The target is an actinomycete DNA-binding response regulator of the NarL/FixJ family, with a receiver domain and a helix-turn-helix domain. The site is a patch of helices, strands and loops that mixes hydrophobic and charged side chains.

Target sequence: MKRPGPIRVVLVDDHTLFREGLKEVLGTASDIEIVGAGGSGPEAVELTAEHEPDVLLLDVEMPGAGVTATIRQVLGQRPDTQIIVLTMHDDAELVREVLEAGASAYLLKTILRDELLAAVRSVRSSANILLAVSRGTVEQLDRRPPGSGGPGEALTQREREIMILASDALSNQQIASRLHITEATVKRHLTNAYAKLNAVSRVDAIRKAVARRIIPDGRRLSR

The binder is a nanobody, which starts as: EVQLVESGGGLVQPGRSLTLSCAASGFPFSINPMGWYRQAPGKQRELVAAILLSKIYYADSVKGRFTISRDNAKNSIYLQMNSLRPEDTALYYCAKLRKFGGDDGPGPPAAYWGQGTQVTVSS

Predicted structure:
Amino acid sequence: MKRPGPIRVVLVDDHTLFREGLKEVLGTASDIEIVGAGGSGPEAVELTAEHEPDVLLLDVEMPGAGVTATIRQVLGQRPDTQIIVLTMHDDAELVREVLEAGASAYLLKTILRDELLAAVRSVRSSANILLAVSRGTVEQLDRRPPGSGGPGEALTQREREIMILASDALSNQQIASRLHITEATVKRHLTNAYAKLNAVSRVDAIRKAVARRIIPDGRRLSR
Amino acid sequence: EVQLVESGGGLVQPGRSLTLSCAASGFPFSINPMGWYRQAPGKQRELVAAILLSKIYYADSVKGRFTISRDNAKNSIYLQMNSLRPEDTALYYCAKLRKFGGDDGPGPPAAYWGQGTQVTVSS
Repeated sequence: MKRPGPIRVVLVDDHTLFREGLKEVLGTASDIEIVGAGGSGPEAVELTAEHEPDVLLLDVEMPGAGVTATIRQVLGQRPDTQIIVLTMHDDAELVREVLEAGASAYLLKTILRDELLAAVRSVRSSANILLAVSRGTVEQLDRRPPGSGGPGEALTQREREIMILASDALSNQQIASRLHITEATVKRHLTNAYAKLNAVSRVDAIRKAVARRIIPDGRRLSR
Repeated sequence: EVQLVESGGGLVQPGRSLTLSCAASGFPFSINPMGWYRQAPGKQRELVAAILLSKIYYADSVKGRFTISRDNAKNSIYLQMNSLRPEDTALYYCAKLRKFGGDDGPGPPAAYWGQGTQVTVSS
């Protein structure tokens, strides 16, 4: 701690019960003060500008322009704020985007209470990026990116999500908007998924993913 | 015990090329941002290039002439310097950064520095 007083935190998550649970967890620590809370990317930018926090806890799934745009906007106004992304998504490509945008940590929402408190306390003084993700995700970050997936390799959670949306006839731009990521990232996920499915087209990939029960067929029930 | 060891500096004529190397150890290399800084005599140290995963930054003064790259298997970063000019003369430092500063500019100050390697461009 370089300044006297508690660590000042803004938290932004669009899930009300989870946000209130975070307030309760953080409130147990006398060295941490929640100075603002919101539910959207625009609110994250506004609250950060207003409160000048030491730490922004930021969810990935929020209304607005997406998490990477939010990170860039916050850091453009407040470069000293440390951004911790806290999310259910265990996806190496999302980890890459978030870190490349300038976040200081990427943590799964499955982490323990004491681990979250430790991350908030250490992120300003840590020399290293903080990660709490699966070992498989860490291994994918060490590997050379795009085009590394081959036939027979399982789809990641994010690749599966994107394939489901593609099977519902959403465009890459619509998928990007829905998932709060860039269209370029959607294309990279689709390219990786096609390679893993040994698919020659988008239609072929969707057909193979449905046939292999990797994604739902969309019409399992007769109505 | 972070260690950053630069090599590849030297005396070259204007218009020639050099490749700098930096071997890193003591931290999770592949997920931490790395960069090259330089300090010319009488000037402040300035960020030349930075890399995190696939994202790359270059200072305007070196864009198009310098290329940063990363080899995770060797825990190393490189700086390919082409079309060298006398004003590129400096002590070049490998650095481990605390975080990448977003798309638009240099990040926060480096957390660790190497000892530097001298590049001198003169006839």

Numbering runs sequentially along each chain and follows no antibody scheme. All structures, and all verdicts on whether binding improves, declines or holds, are computed rather than measured. Each mutant is built on and compared with the reference, the best design so far.

At the start, the binder's CDR1 lies against target Ile129, Leu131, Leu141 and Asp142, and CDR2 against the helix bearing Arg96, Leu99 and Glu100. CDR3 reaches target Arg72, Pro79, Thr81, Ala127 and Asn128.

The first mutant combines Lys96Met and Gly102Trp in CDR3, and ranks far lower. Binder Lys96 hydrogen-bonds to target Asn128 and the backbone of Ala127, while binder Gly102 grazes target residues 100 to 102. The mutant cannot be placed reliably. Methionine cannot donate those hydrogen bonds and tryptophan may not fit where glycine does, so either could be responsible.

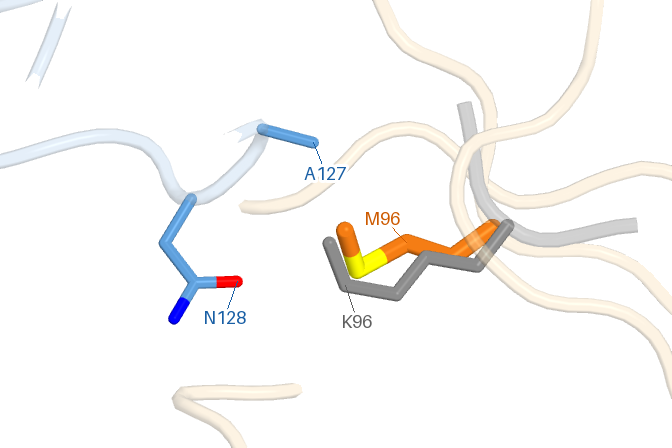
Lys96Met near target Ala127 and Asn128, with the old side chain gray, the new one orange and target residues blue. In every panel, a dashed line is a polar contact in that particular model; only those that persist from model to model count as bonds in the text.

Pro28Phe, in CDR1, is predicted to be deleterious. The proline only brushes target Asn128, and the model finds no dependable pose with phenylalanine. With so little contact to lose, the cost may come from added bulk or from losing proline's restraint on the loop.

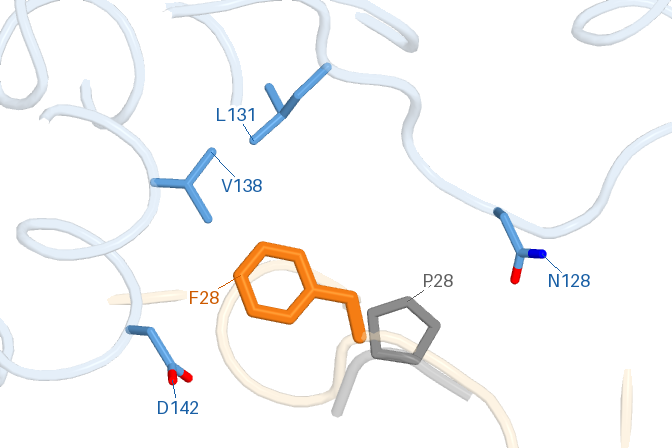
Pro28Phe with target Asn128, Leu131, Val138 and Asp142.

Asp103Glu with Tyr112His, both in CDR3, is predicted to be neutral, and the reference stands. The longer glutamate does not keep the aspartate's salt bridge to target Arg72, and histidine only skims target Ala127, where tyrosine rested. Binder Ile31 leaves target Leu141, but new packing on target Glu100, Gly102 and Ile129 may compensate.

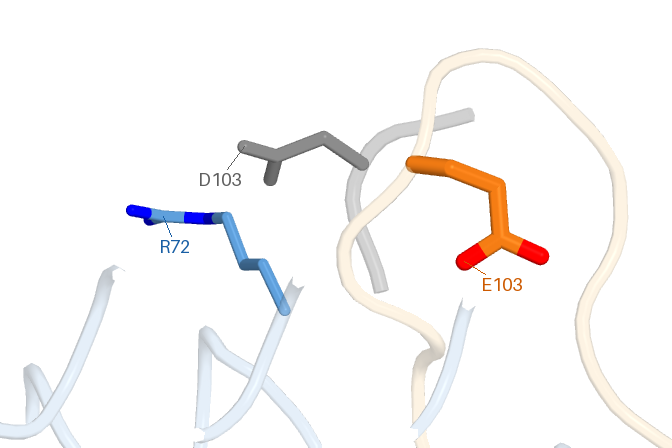
Asp103Glu beside target Arg72.

Tyr112Met alone leaves the modelled interaction about as strong as before, and is not kept. The contact with target Ala127 disappears, and binder Ile31 again leaves target Leu141. Both replacements suggest that the tyrosine ring contributes little.

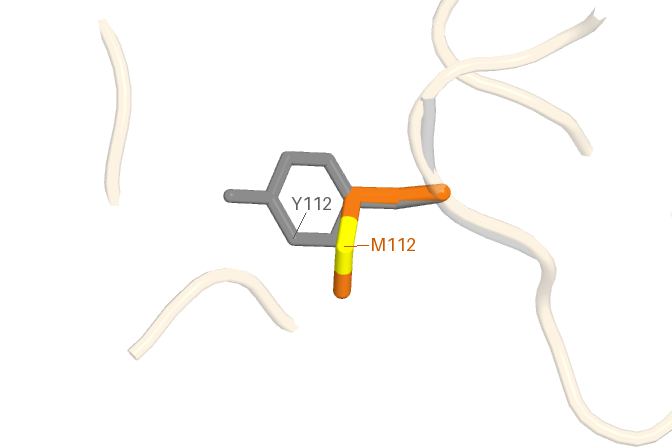
Tyr112Met, with the old binder superposed on the new pose and no target residue near enough to draw.

For Asn32Thr in CDR1 with Lys99Tyr in CDR3, the predicted effect is strongly negative. Both original residues hydrogen-bond to the target's backbone, Asn32 at Ile129 and Lys99 at Pro79 and Thr81, and the mutant has no convincing pose. Threonine may be too short and tyrosine too rigid to remake these bonds, though their effects cannot be separated.

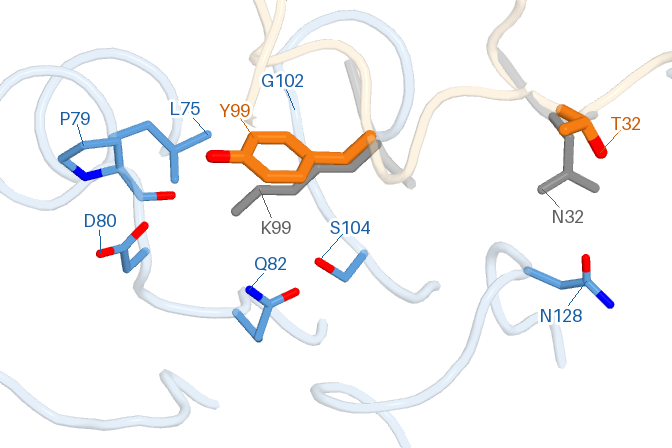
Lys99Tyr and Asn32Thr overlaid on the earlier pose, with target Leu75, Pro79, Asp80, Gln82 and Asn128 among the residues drawn.

With Ile31Met in CDR1 and Lys55Tyr in CDR2, the nanobody is much less likely to bind, by the model. Ile31 sits against target Leu131 and Leu141, while Lys55 lies along target Glu100 and hydrogen-bonds to it through its own backbone. No reliable complex emerges. The cause could be the loss of a branched hydrophobic shape, of a positive charge beside glutamate, or both.

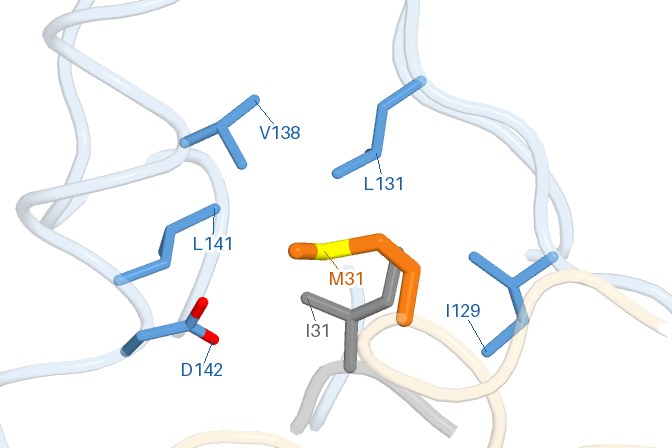
Ile31Met with target Ile129, Leu131, Val138, Leu141 and Asp142.

Asn32Trp on its own ranks far lower. A small amide bonded to the backbone of target Ile129 gives way to a large indole, and the binder's placement becomes uncertain. Position 32 may need asparagine's particular size and polarity.

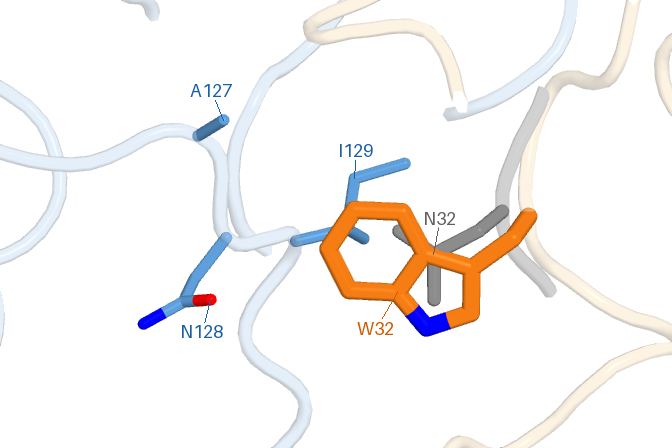
Asn32Trp with target Ala127, Asn128 and Ile129.

Ser30Leu, in CDR1, makes the modelled interaction stronger and becomes the reference. Serine touches and hydrogen-bonds to target Asp142, whereas leucine packs against both Asp142 and Leu141, probably covering this helix's nonpolar surface better. Asp142 gains another hydrogen-bond partner, the binder's framework Asn72. Binder Ile31 trades target Leu141 for Ile129, which binder Pro33 also reaches, while binder Leu53 loses target Glu100.

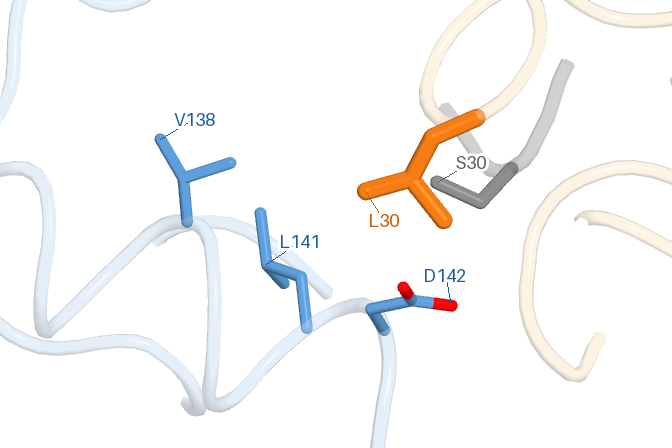
Ser30Leu with target Val138, Leu141 and Asp142.

Lys99Arg, in CDR3, is predicted to be beneficial and is carried forward. Arginine keeps the hydrogen bond to the backbone of target Pro79, drops the one to Thr81 and adds packing against Leu75. Binder Asn32 also settles against target Ile129. The broad guanidinium group plausibly offers more contact surface while preserving a charged donor for backbone carbonyls.

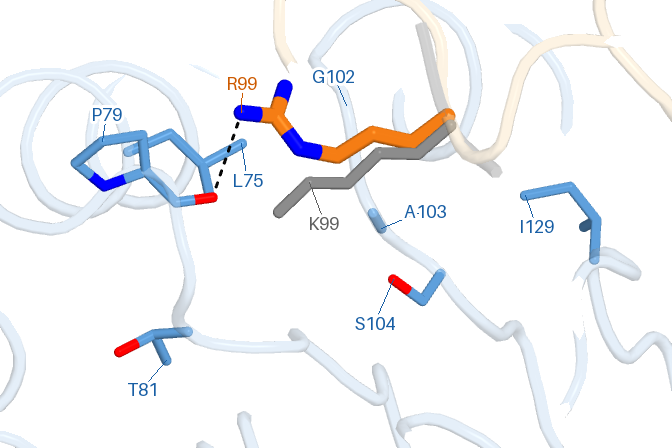
Lys99Arg with target Leu75, Pro79, Thr81, Gly102, Ala103, Ser104 and Ile129.

Ser54Lys, in CDR2, has a large negative predicted effect. Serine hydrogen-bonds to target Glu100 through both backbone and side chain, and the lysine mutant yields no trustworthy pose. Although its charge complements glutamate, lysine is probably too long for this close arrangement and may be repelled by target Arg96.

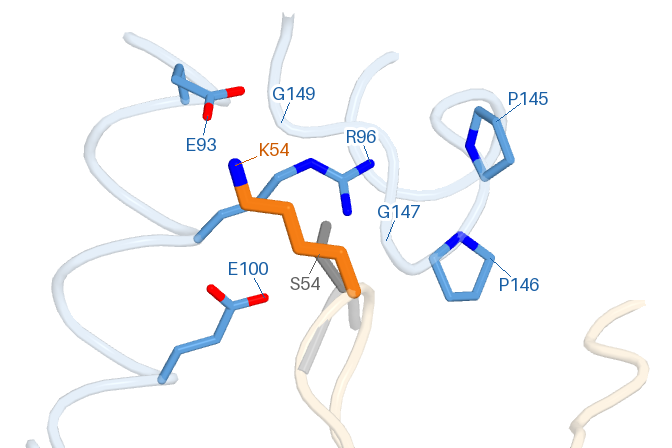
Ser54Lys overlaid on the earlier pose, with target residues including Glu93, Arg96 and Glu100.

Gly105Leu with Ala110Pro, both in CDR3, ranks higher, and the pair joins the reference. Neither position holds a lasting contact with the target before or after, and the only gain is binder Asn32 packing against target Asn128. The contacts explain little, though either substitution might stiffen the loop.

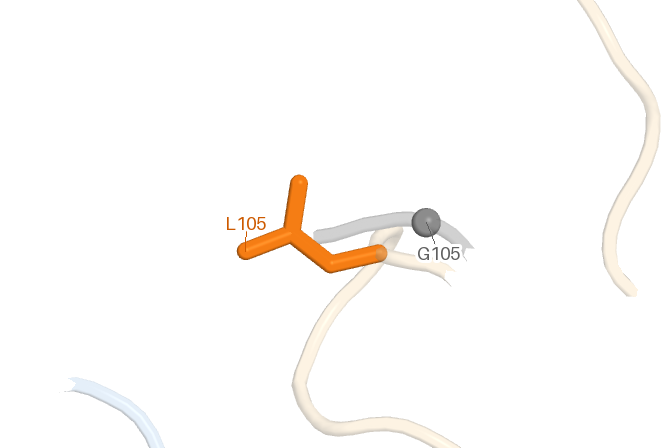
Gly105Leu, with the old binder superposed on the new pose and no target residue in range.

The predicted effect of Tyr57Asn in CDR2 with Asp104Leu in CDR3 is positive, and both are kept. Neither position engages the target steadily in either form, but the binder shifts. Its Ile31 gains target Leu99 and Leu130, and its Pro33 packs against Ile129. Binder Asn32 gives up its hydrogen bond and its packing at target Asn128 and Ile129. The benefit seems indirect, perhaps through better hydrophobic packing, and cannot be assigned to one substitution.

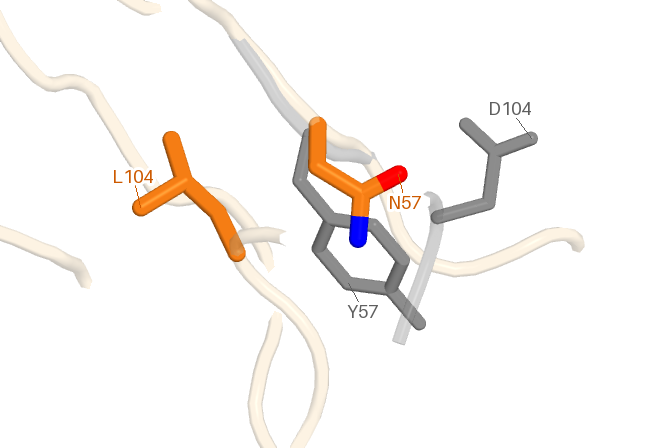
Asp104Leu and Tyr57Asn, with the old binder superposed on the new pose and no target residue close enough to show.

With Phe29Ser in CDR1 and Gly107Asn in CDR3, the modelled interaction gets weaker. These positions also lack stable target contacts, yet the pose moves. Binder Asn32 regains target Ile129, and binder Lys96 bonds to target Asn128. Meanwhile Ile31 loses target Leu130, Pro33 loses target Ile129, and Lys55 loses a hydrogen bond to the backbone of target Glu100. Either substitution may alter a loop's shape.

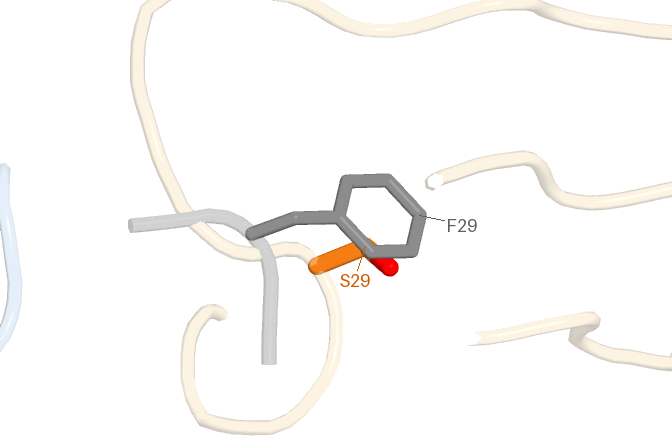
Phe29Ser, with no target residue near enough to draw.

Asn32Phe is predicted to be strongly deleterious. In the reference, asparagine only grazes target Ala127 and Ile129. Phenylalanine packs against target Asn128 and Ile129, but the binder moves, separating its Ile31 from target Leu99 and Leu130 and its Leu53 from target Glu100. Binder Lys55 also approaches the like charge of target Arg72. Despite some new packing elsewhere, the ring appears to displace more valuable contacts.

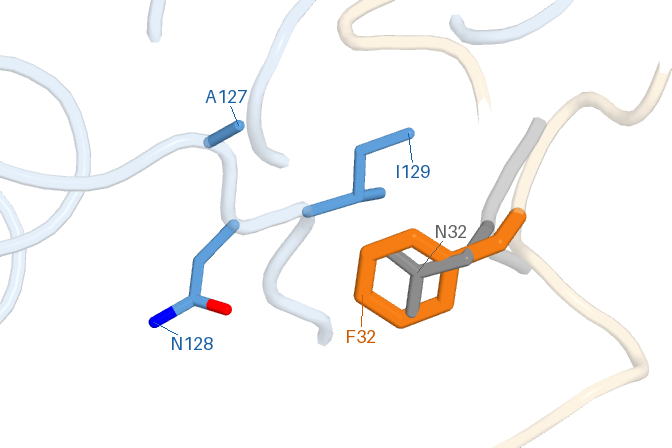
Asn32Phe with target Ala127, Asn128 and Ile129.

The best design carries Ser30Leu, Tyr57Asn, Lys99Arg, Asp104Leu, Gly105Leu and Ala110Pro. It ranks far higher than the start, and its interface is predicted with confidence.

Final sequence: EVQLVESGGGLVQPGRSLTLSCAASGFPFLINPMGWYRQAPGKQRELVAAILLSKINYADSVKGRFTISRDNAKNSIYLQMNSLRPEDTALYYCAKLRRFGGDLLPGPPPAYWGQGTQVTVSS

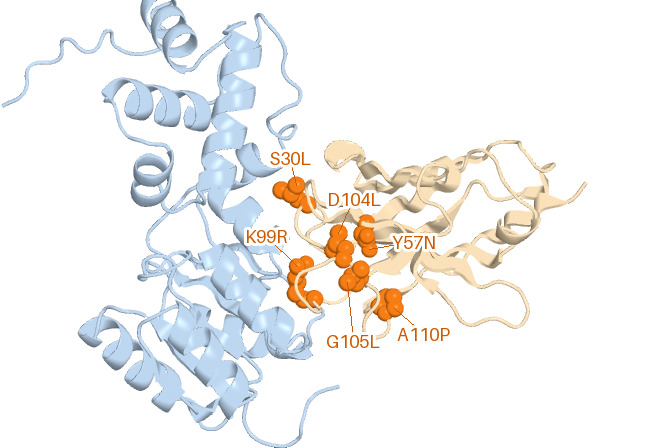
The whole final complex, with the target pale blue, the binder pale orange and side chains that differ from the start as orange spheres.

Against this target, the predictions favor aliphatic side chains in CDR1: Leu30 on target Leu141 and Asp142, Ile31 among target Leu99 and residues 129 to 131, and Pro33 on target Ile129. In CDR2 they favor hydrophobic Leu53, small polar Ser54 and Lys55, which together hold the target helix from Arg96 to Glu100.

In CDR3 they favor long basic side chains that bond to exposed backbone. In the final complex, binder Lys96 reaches target Ala127, Arg98 reaches target Ser125, and Arg99 reaches target Leu99, Gly102 and Ala103, while binder Phe100 rests on target Pro79 and Asp80. The two retained pairs without direct contacts are best kept as pairs, and binder positions 103 and 112 appear tolerant. The predictions argue against aromatic residues at binder positions 28 and 32 and against lysine at 54. They also suggest caution at 29, 31, 55, 96, 102 and 107, and with tyrosine at 99, although that evidence comes only from double mutants.